Binding the OCT domain of Obg with an antibody Fv

A glutamate sits in an acidic loop of the OCT domain of the GTPase Obg from Corynebacterium melassecola, right beside a phenylalanine. This domain is our target, and the binder is an antibody Fv. All structures and binding effects described here are predicted by computation, not measured.

Target sequence: VVHRTKGQFQIKPDPEVQGGFIITGEKPERWILQTDFENDEAVGYLADRLSKLGIEDGLRKAGAHVGANVTIGGISFEWEP

Starting design: VH: QVQLQESGPGLVKPSETLSLTCTVSGFLVGSYSNHWVRQAPGKGLEWLGVIFKRGFWGYNTPFTSRLTISVDTSKNQFSLKLSSVTAADTAVYYCARLASDALSHWGQGTLVTVSS VL: EIVLTQSPDFQSVTPKEKVTITCRASQSVGSYIHWYQQKPDQSPKLLIKHATTLDSGIPSRFSGSGSGTDFTLTINSLEAEDAATYYCQQSNDLPTTFGQGTKLEIK

Folding the sequences together gives this model.
């Protein structure tokens, strides 16, 4: 575990992707599962909730670089701070 | 006249990487979510993964360590790479475009045989 | 992972008769079930989306019903060209999954 915030989520290096990270936690995983990725408003809402939860700060503290592969609940993206 | 067409080698040796390209026309590849689906001979449809329009992607669980889906907007293409293939990866591979939550348009499919 | 189970696996059917194919999901998928037709050596073709909505250009003899876990595709007066394999697909969860298929033959 590279970063932890009071049980909200955990960030750890992705063993399958160099320089990548996996985020776990009940909230971020549930939010990913509930998001309709074909709906632009839903994706914007997800991004806002993840930001307010502290995901960007967590990745920064874990040493993530721009473009780092980030996976939550089976959905991946390249991180742009 | 939305069209998708798969291209790539039809024969791949075991342990090597299967690489396919889907060339699309009638729409911009970056404006829709695009999927890869395969079908082993005589078998049903198996979803491989999706690349979403806002830079997100997801892979079916058995393929997470071997699969890469990418997009090239300058060529209006998206691609599949599947590493470390075995005979079990022999299948017809389809690219497909999502609209209204369903796979509305499909390529014609391309057979990839994994054999020594 | 949500498993979709179709029934029957195979059916031999007389033209002009009504055909019913079922799809049962291992957990609720709401109305996020889609149906596809695949003829030999062809790509799948979308028939019905969101359980009940016919895709553009699909003959009205095709219809879909159901919600939650139990879904049905109905062909009200079978035509010879309807001989094909039919698949249901759920889009409620990733990974999106397909049923095992139902093959219809004309006899």
């Amino acid at each position: 575990v590279v970063h932890r915030t009071k049980g909200q989520f955990q960030i750890k290096p992705d063993p399958e992707v160099q320089g990548g990270f996996i985020i776990t936690g009940e909230k971020p995983e549930r939010w990913i599962l509930q998001t309709d990725f074909e709906n632009d408003e839903a994706v914007g809402y997800l991004a806002d909730r993840l930001s307010k939860l502290g995901i960007e700060d967590g990745l920064r503290k874990a040493g993530a670089h721009v473009g780092a592969n980030v996976t939550i609940g089976g959905i991946s993206f390249e991180w742009e701070p | 006249q939305v069209q998708l067409q798969e291209s790539g080698p039809g024969l791949v040796k075991p342990s090597e990487t299967l690489s396919l390209t889907c060339t699309v026309s009638g729409f911009l590849v970056g404006s829709y979510s695009n999927h890869w689906v395969r079908q082993a001979p005589g078998k049903g449809l198996e979803w491989l993964g999706v690349i979403f329009k806002r830079g997100f992607w997801g892979y079916n669980t058995p393929f997470t360590s071997r699969l890469t889906i990418s997009v090239d907007t300058s060529k209006n293409q998206f691609s599949l790479k599947l590493s470390s293939v075995t005979a079990a990866d022999t299948a017809v591979y389809y690219c497909a475009r999502l609209a209204s939550d369903a796979l509305s348009h499909w390529g014609q499919g391309t057979l990839v045989t994994v054999s020594s | 992972e949500i498993v979709l189970t179709q029934s029957p696996d195979f059916q031999s059917v007389t033209p002009k008769e009504k055909v019913t194919i079922t799809c049962r999901a291992s957990q609720s998928v709401g109305s996020y079930i889609h149906w596809y037709q695949q003829k030999p050596d062809q790509s799948p073709k979308l028939l019905i989306k969101h359980a009940t909505t016919l895709d553009s250009g699909i003959p009205s003899r095709f219809s879909g019903s159901g919600s939650g876990t139990d879904f049905t595709l109905t062909i009200n007066s079978l035509e010879a060209e309807d001989a094909a394999t039919y698949y249901c697909q759920q889009s409620n969860d990733l990974p999106t999954t397909f049923g095992q298929g139902t093959k219809l033959e004309i006899k």

Binder residues are marked heavy or light, and numbering runs sequentially along each chain rather than by an antibody scheme. The glutamate is target E38. At the start it accepts a hydrogen bond from heavy S33 in CDR-H1 and lies against heavy L98 in CDR-H3, while CDR-H2 reaches across the target's loop, a helix and strands. Each variant is compared with the working design, meaning the best so far.

In this model, heavy G55L appears to leave the binder far worse at binding the target. The CDR-H2 glycine only grazes target S76, F77 and E78, and with leucine no reliable pose emerges. The loop may need glycine's small size or its backbone freedom.

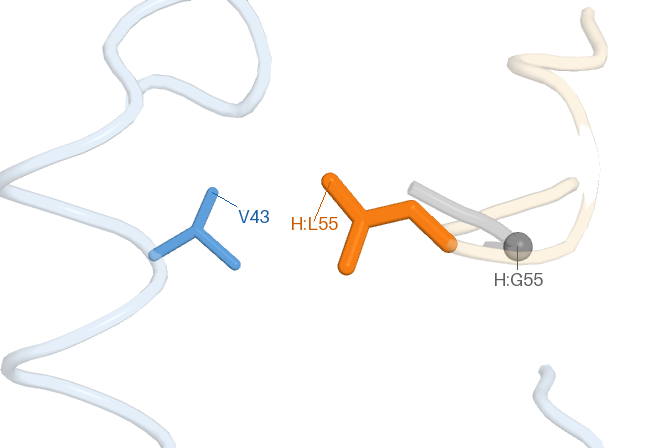
Heavy G55L is laid onto the earlier design's pose near target V43, with the old side chain gray, the new one orange and target residues blue. These views use one predicted model apiece and draw its polar contacts as dashes; a bond that most other predictions lack is treated as absent in the text.

Here heavy F52Y+G55P is examined. Predicted binding is greatly diminished by it. Heavy F52, also in CDR-H2, rests against target F37, whereas the variant cannot be placed with confidence. Tyrosine adds a hydroxyl to a nonpolar contact and proline constrains the backbone, so either could be responsible.

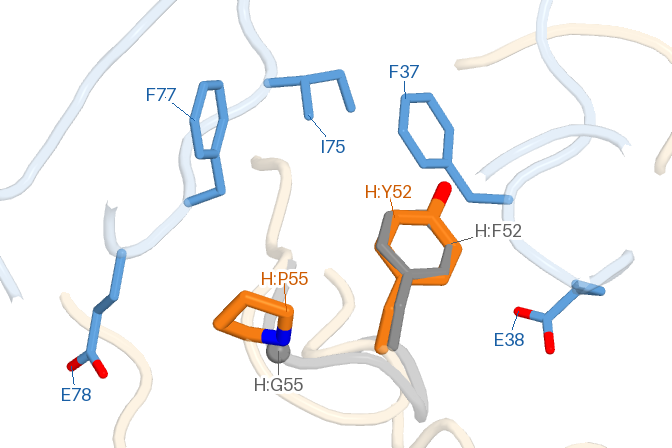
Heavy F52Y+G55P is shown with target F37, E38, I75, F77 and E78.

The heavy K53N+L98G variant is built from the working design. Toward the target, it is predicted to be much the weaker binder. Beforehand, heavy K53 in CDR-H2 brushes target E38 and D40, and heavy L98 leans on E38. Afterward the pose is uncertain. Losing a positive charge near these acids may hurt, as may removing the leucine side chain.

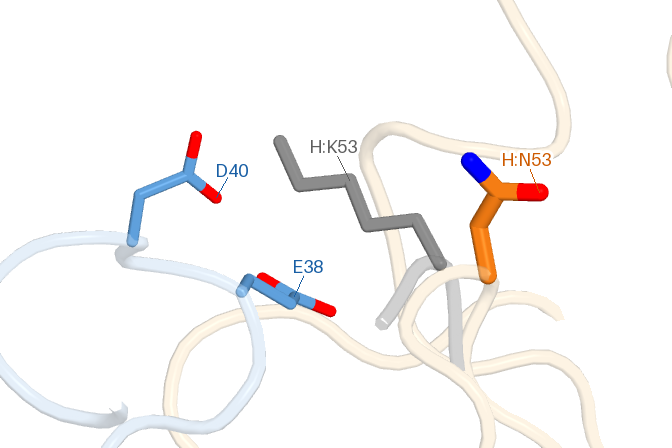
Heavy K53N is shown beside target E38 and D40.

In this model, heavy F52G leaves the binder far worse at binding. The ring that meets target F37 is gone, and no dependable pose remains. Since the substitution comes alone, we can infer that this position needs a side chain, probably to supply nonpolar surface.

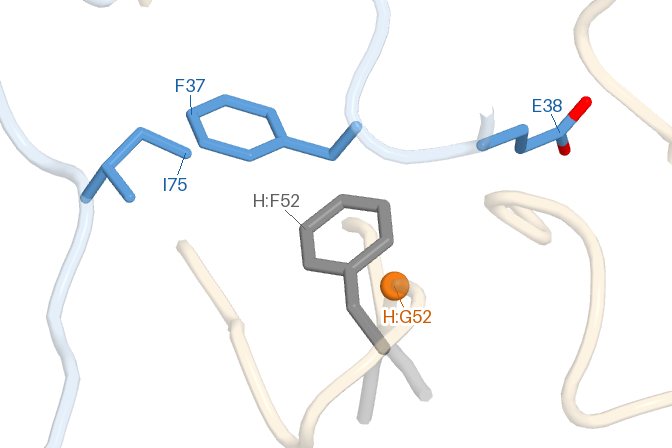
Heavy F52G is shown with target F37, E38 and I75.

Next comes heavy F52R+D101M. Computed binding is sharply diminished. Methionine removes a CDR-H3 negative charge that sits close to target D36, which ought to help, but arginine puts a charge where a ring meets target F37. The latter plausibly dominates, though there is no trustworthy pose and the two effects are not separated.

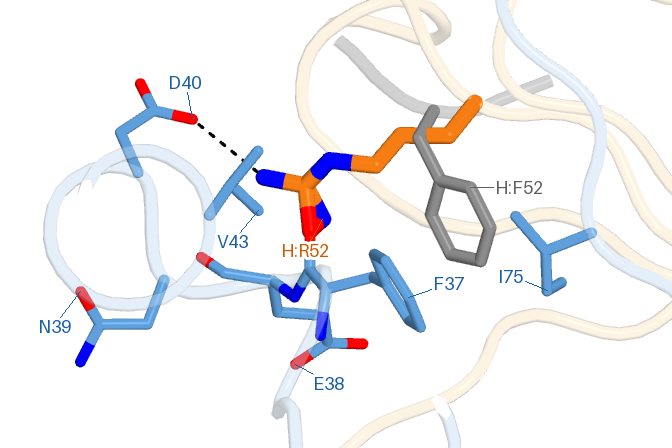
Heavy F52R is shown among target F37, E38, D40, V43 and I75.

The heavy K53H+W57H variant is predicted to be the weaker binder by a wide margin. Heavy W57 in CDR-H2 spreads over target N69, S76, F77 and E78, and its backbone hydrogen-bonds to that of S76. Histidine probably covers less of this strand surface, but the variant's placement is unreliable and the lost lysine may also matter.

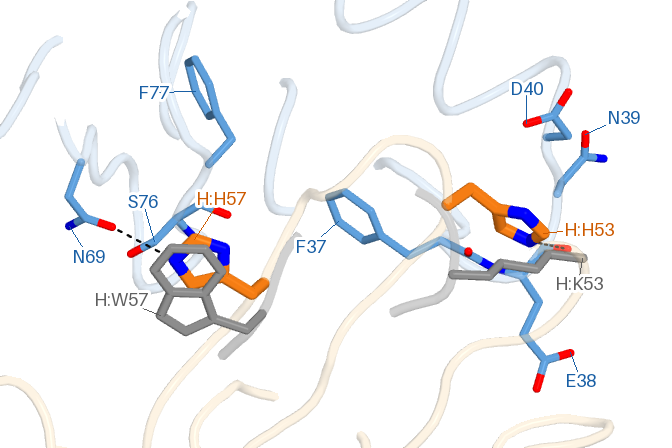
Heavy K53H+W57H is shown with target E38, D40, N69, S76 and F77.

In this model, heavy F56H appears to make the binder worse at binding the target. This CDR-H2 phenylalanine nestles among target F37, V43, I75 and F77, where loop, helix and strand form a hydrophobic patch. Histidine gives no convincing pose, suggesting that a smaller, polar ring suits the patch poorly. The starting sequence is still the working design.

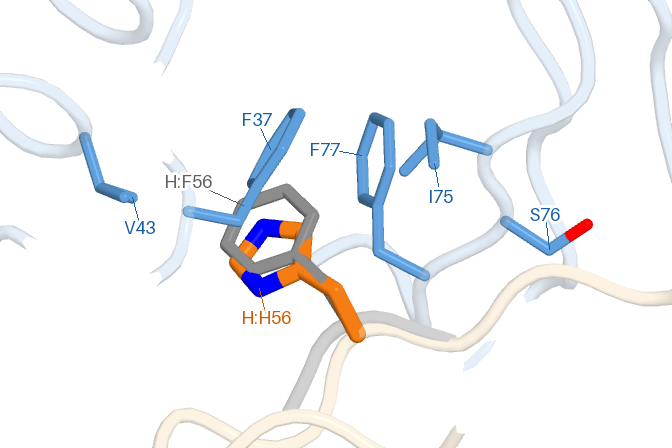
Heavy F56H is shown among target F37, V43, I75 and F77.

Here heavy L98S+D101K is examined. Predicted binding is enhanced, and both substitutions are carried forward. Heavy S98 hydrogen-bonds to target E38, where leucine only offered nonpolar contact. Heavy K101 lightly touches target L33, T35 and E38, and the like-charge pairing with target D36 is gone. Heavy S33 now also presses against E38, and the backbone of heavy S100 gives it a hydrogen bond. Donors and a positive charge should suit an acidic loop, but the credit belongs to the pair.

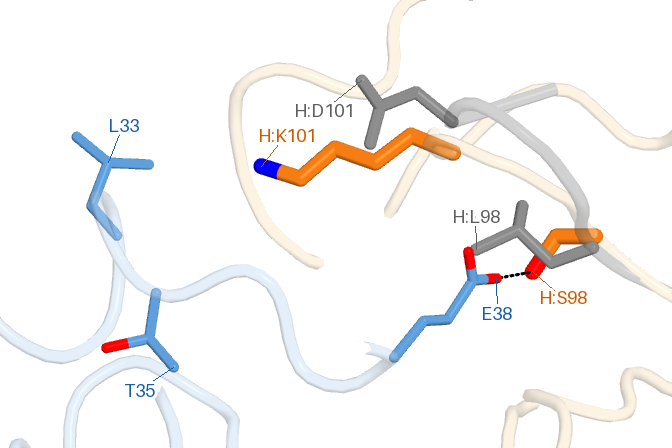
Heavy L98S+D101K is shown with target L33, T35 and E38, the old binder laid onto the new pose.

The light N92R variant is built from this new working design. It is predicted to be neither stronger nor weaker, and is not kept. Asparagine and arginine alike only skim target L33, so this CDR-L3 position seems peripheral.

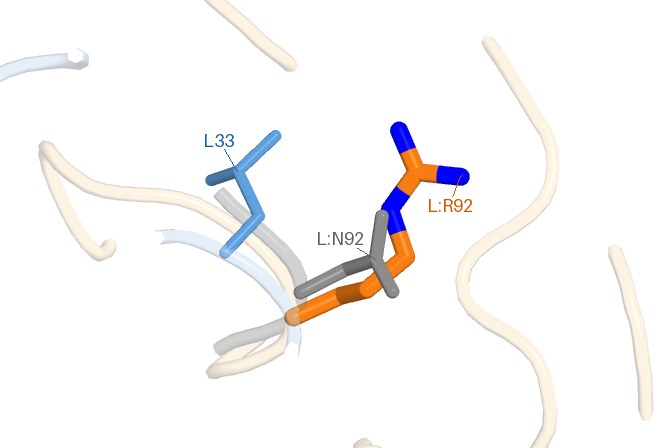
Light N92R is shown beside target L33.

In this model, heavy S100G+K101Y leaves binding about where it was. Glycine preserves the hydrogen bond to target E38, which comes from the backbone. Tyrosine brushes target T35 through E38, and heavy F52 loses a contact that it makes with target I75 in the working design. A positive charge at heavy 101 thus appears dispensable. Neither substitution is kept.

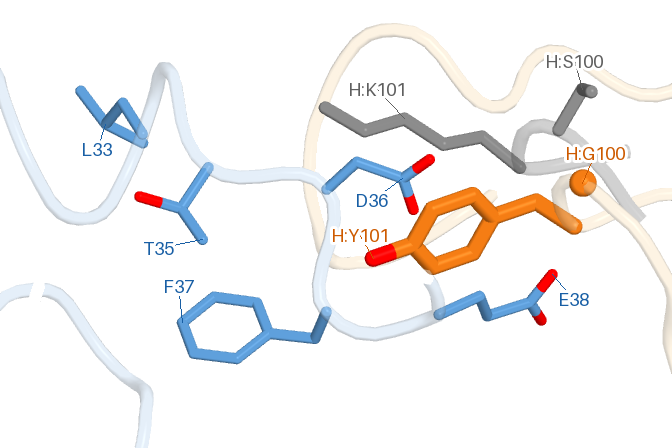
Heavy S100G+K101Y is shown with target L33, T35, D36, F37 and E38.

Now consider heavy F52L + light D93S. Modelled binding is essentially unaffected, and the working design stands. Leucine contacts target F37 and I75 just as phenylalanine does, which suggests that hydrophobic bulk matters more here than aromaticity. The CDR-L3 serine loosens the contact with target L33, and heavy S33 stops pressing on target E38, with no evident net cost.

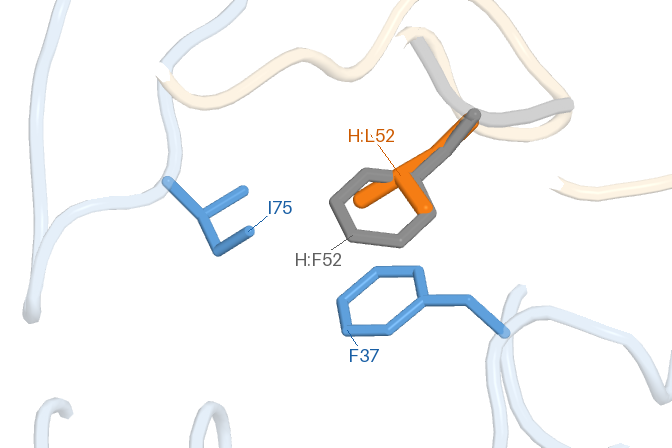
Heavy F52L is shown with target F37 and I75.

The heavy G55D+W57F variant is predicted to be a far weaker binder than the working design. Phenylalanine keeps the backbone hydrogen bond and its contact with target S76, but gives up tryptophan's close fit against target N69, F77 and E78. Aspartate only grazes target S76 and F77. It may strain the loop or bring unwelcome charge toward an acidic surface.

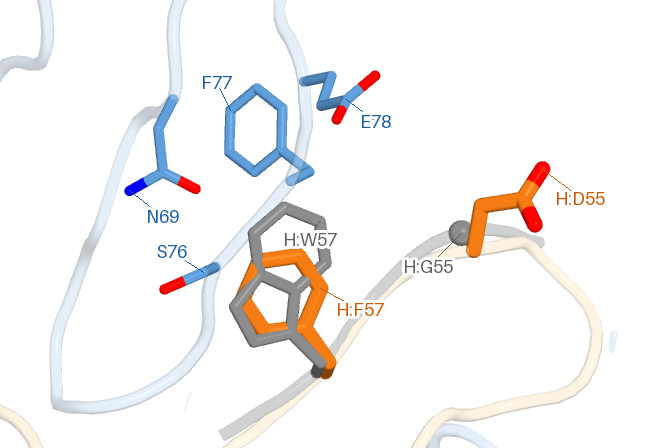
Heavy G55D+W57F is shown with target N69, S76, F77 and E78.

In this model, heavy G58Y appears to leave the binder better at binding the target, and it joins the working design. The CDR-H2 glycine scarcely reaches target G74, whereas tyrosine lies against both G74 and I75. Light L94 loses its contact with target I75, but the broad ring apparently more than compensates.

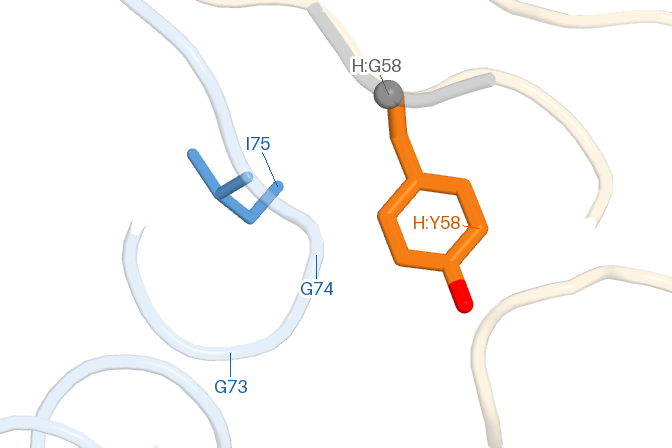
Heavy G58Y is shown with target G73, G74 and I75.

Here heavy W57F is examined alone. Predicted binding is diminished, so tryptophan stays. Phenylalanine retains the backbone hydrogen bond and rests on target S76 and F77, but no longer on N69 or E78. The larger indole seems necessary to span the strands. The loss is milder than with heavy G55D+W57F, hinting that aspartate has its own cost, although the working design has changed in between.

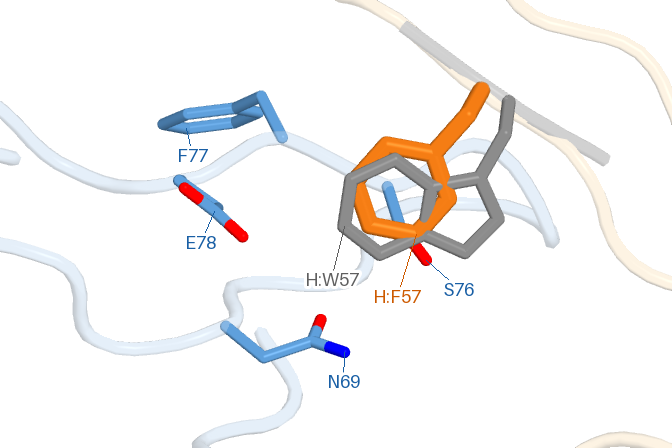
Heavy W57F is shown with target N69, S76, F77 and E78.

The heavy K53L + light T96W variant is built from the working design. It is predicted to be the stronger binder, and both substitutions are kept. Heavy K53 by now lies against target E38 and forms a salt bridge with D40. Leucine trades that bridge for close contact along target E38, N39 and D40. In CDR-L3, light W96 just reaches target E38, where threonine has no steady contact, and heavy F56 gains target L46. Improved packing may outweigh the salt bridge, but neither substitution is tested alone.

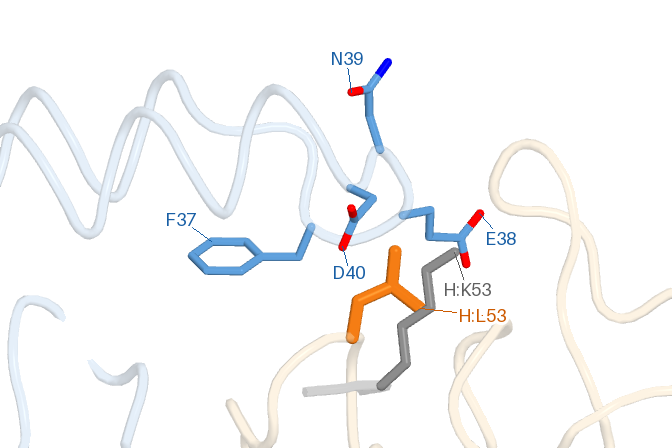
Heavy K53L is shown with target F37, E38, N39 and D40.

This variant is the best overall. It carries heavy K53L+G58Y+L98S+D101K and light T96W, has a confidently modelled interface, and is predicted to bind far better than the start.

Final design: VH: QVQLQESGPGLVKPSETLSLTCTVSGFLVGSYSNHWVRQAPGKGLEWLGVIFLRGFWYYNTPFTSRLTISVDTSKNQFSLKLSSVTAADTAVYYCARSASKALSHWGQGTLVTVSS VL: EIVLTQSPDFQSVTPKEKVTITCRASQSVGSYIHWYQQKPDQSPKLLIKHATTLDSGIPSRFSGSGSGTDFTLTINSLEAEDAATYYCQQSNDLPWTFGQGTKLEIK

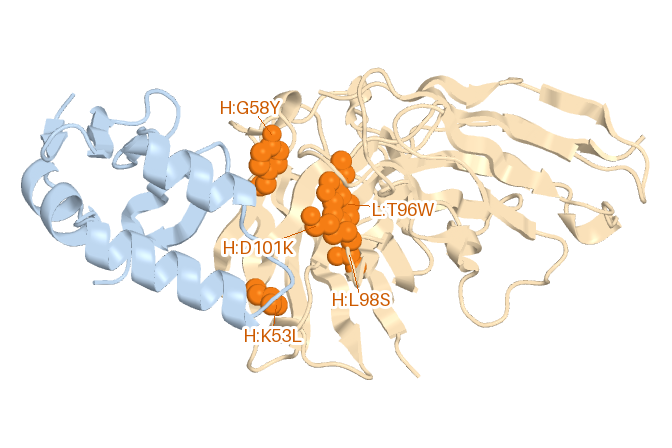
The whole final complex is shown with the target pale blue, the binder pale orange and side chains that differ from the start as orange spheres.

What does this target want? The predictions favor a largely hydrophobic CDR-H2: phenylalanine or leucine at heavy 52 against target F37 and I75, phenylalanine at heavy 56 in the hydrophobic patch, tryptophan at heavy 57 across the strands, and tyrosine at heavy 58 over target G74 and I75. Leucine at heavy 53 is favored together with tryptophan at light 96.

For the target's acids, the predictions favor polar partners. In the final model, target E38 takes hydrogen bonds from heavy S33 and S98 and from the backbone of heavy S100 and K101. Heavy R54 forms a salt bridge with target D40, and heavy T64 in the framework hydrogen-bonds to target E16. The predictions argue against replacing heavy G55, removing the side chain at heavy 52, or shrinking the rings at heavy 56 and 57, and probably against leaving a negative charge at heavy 101, next to target D36.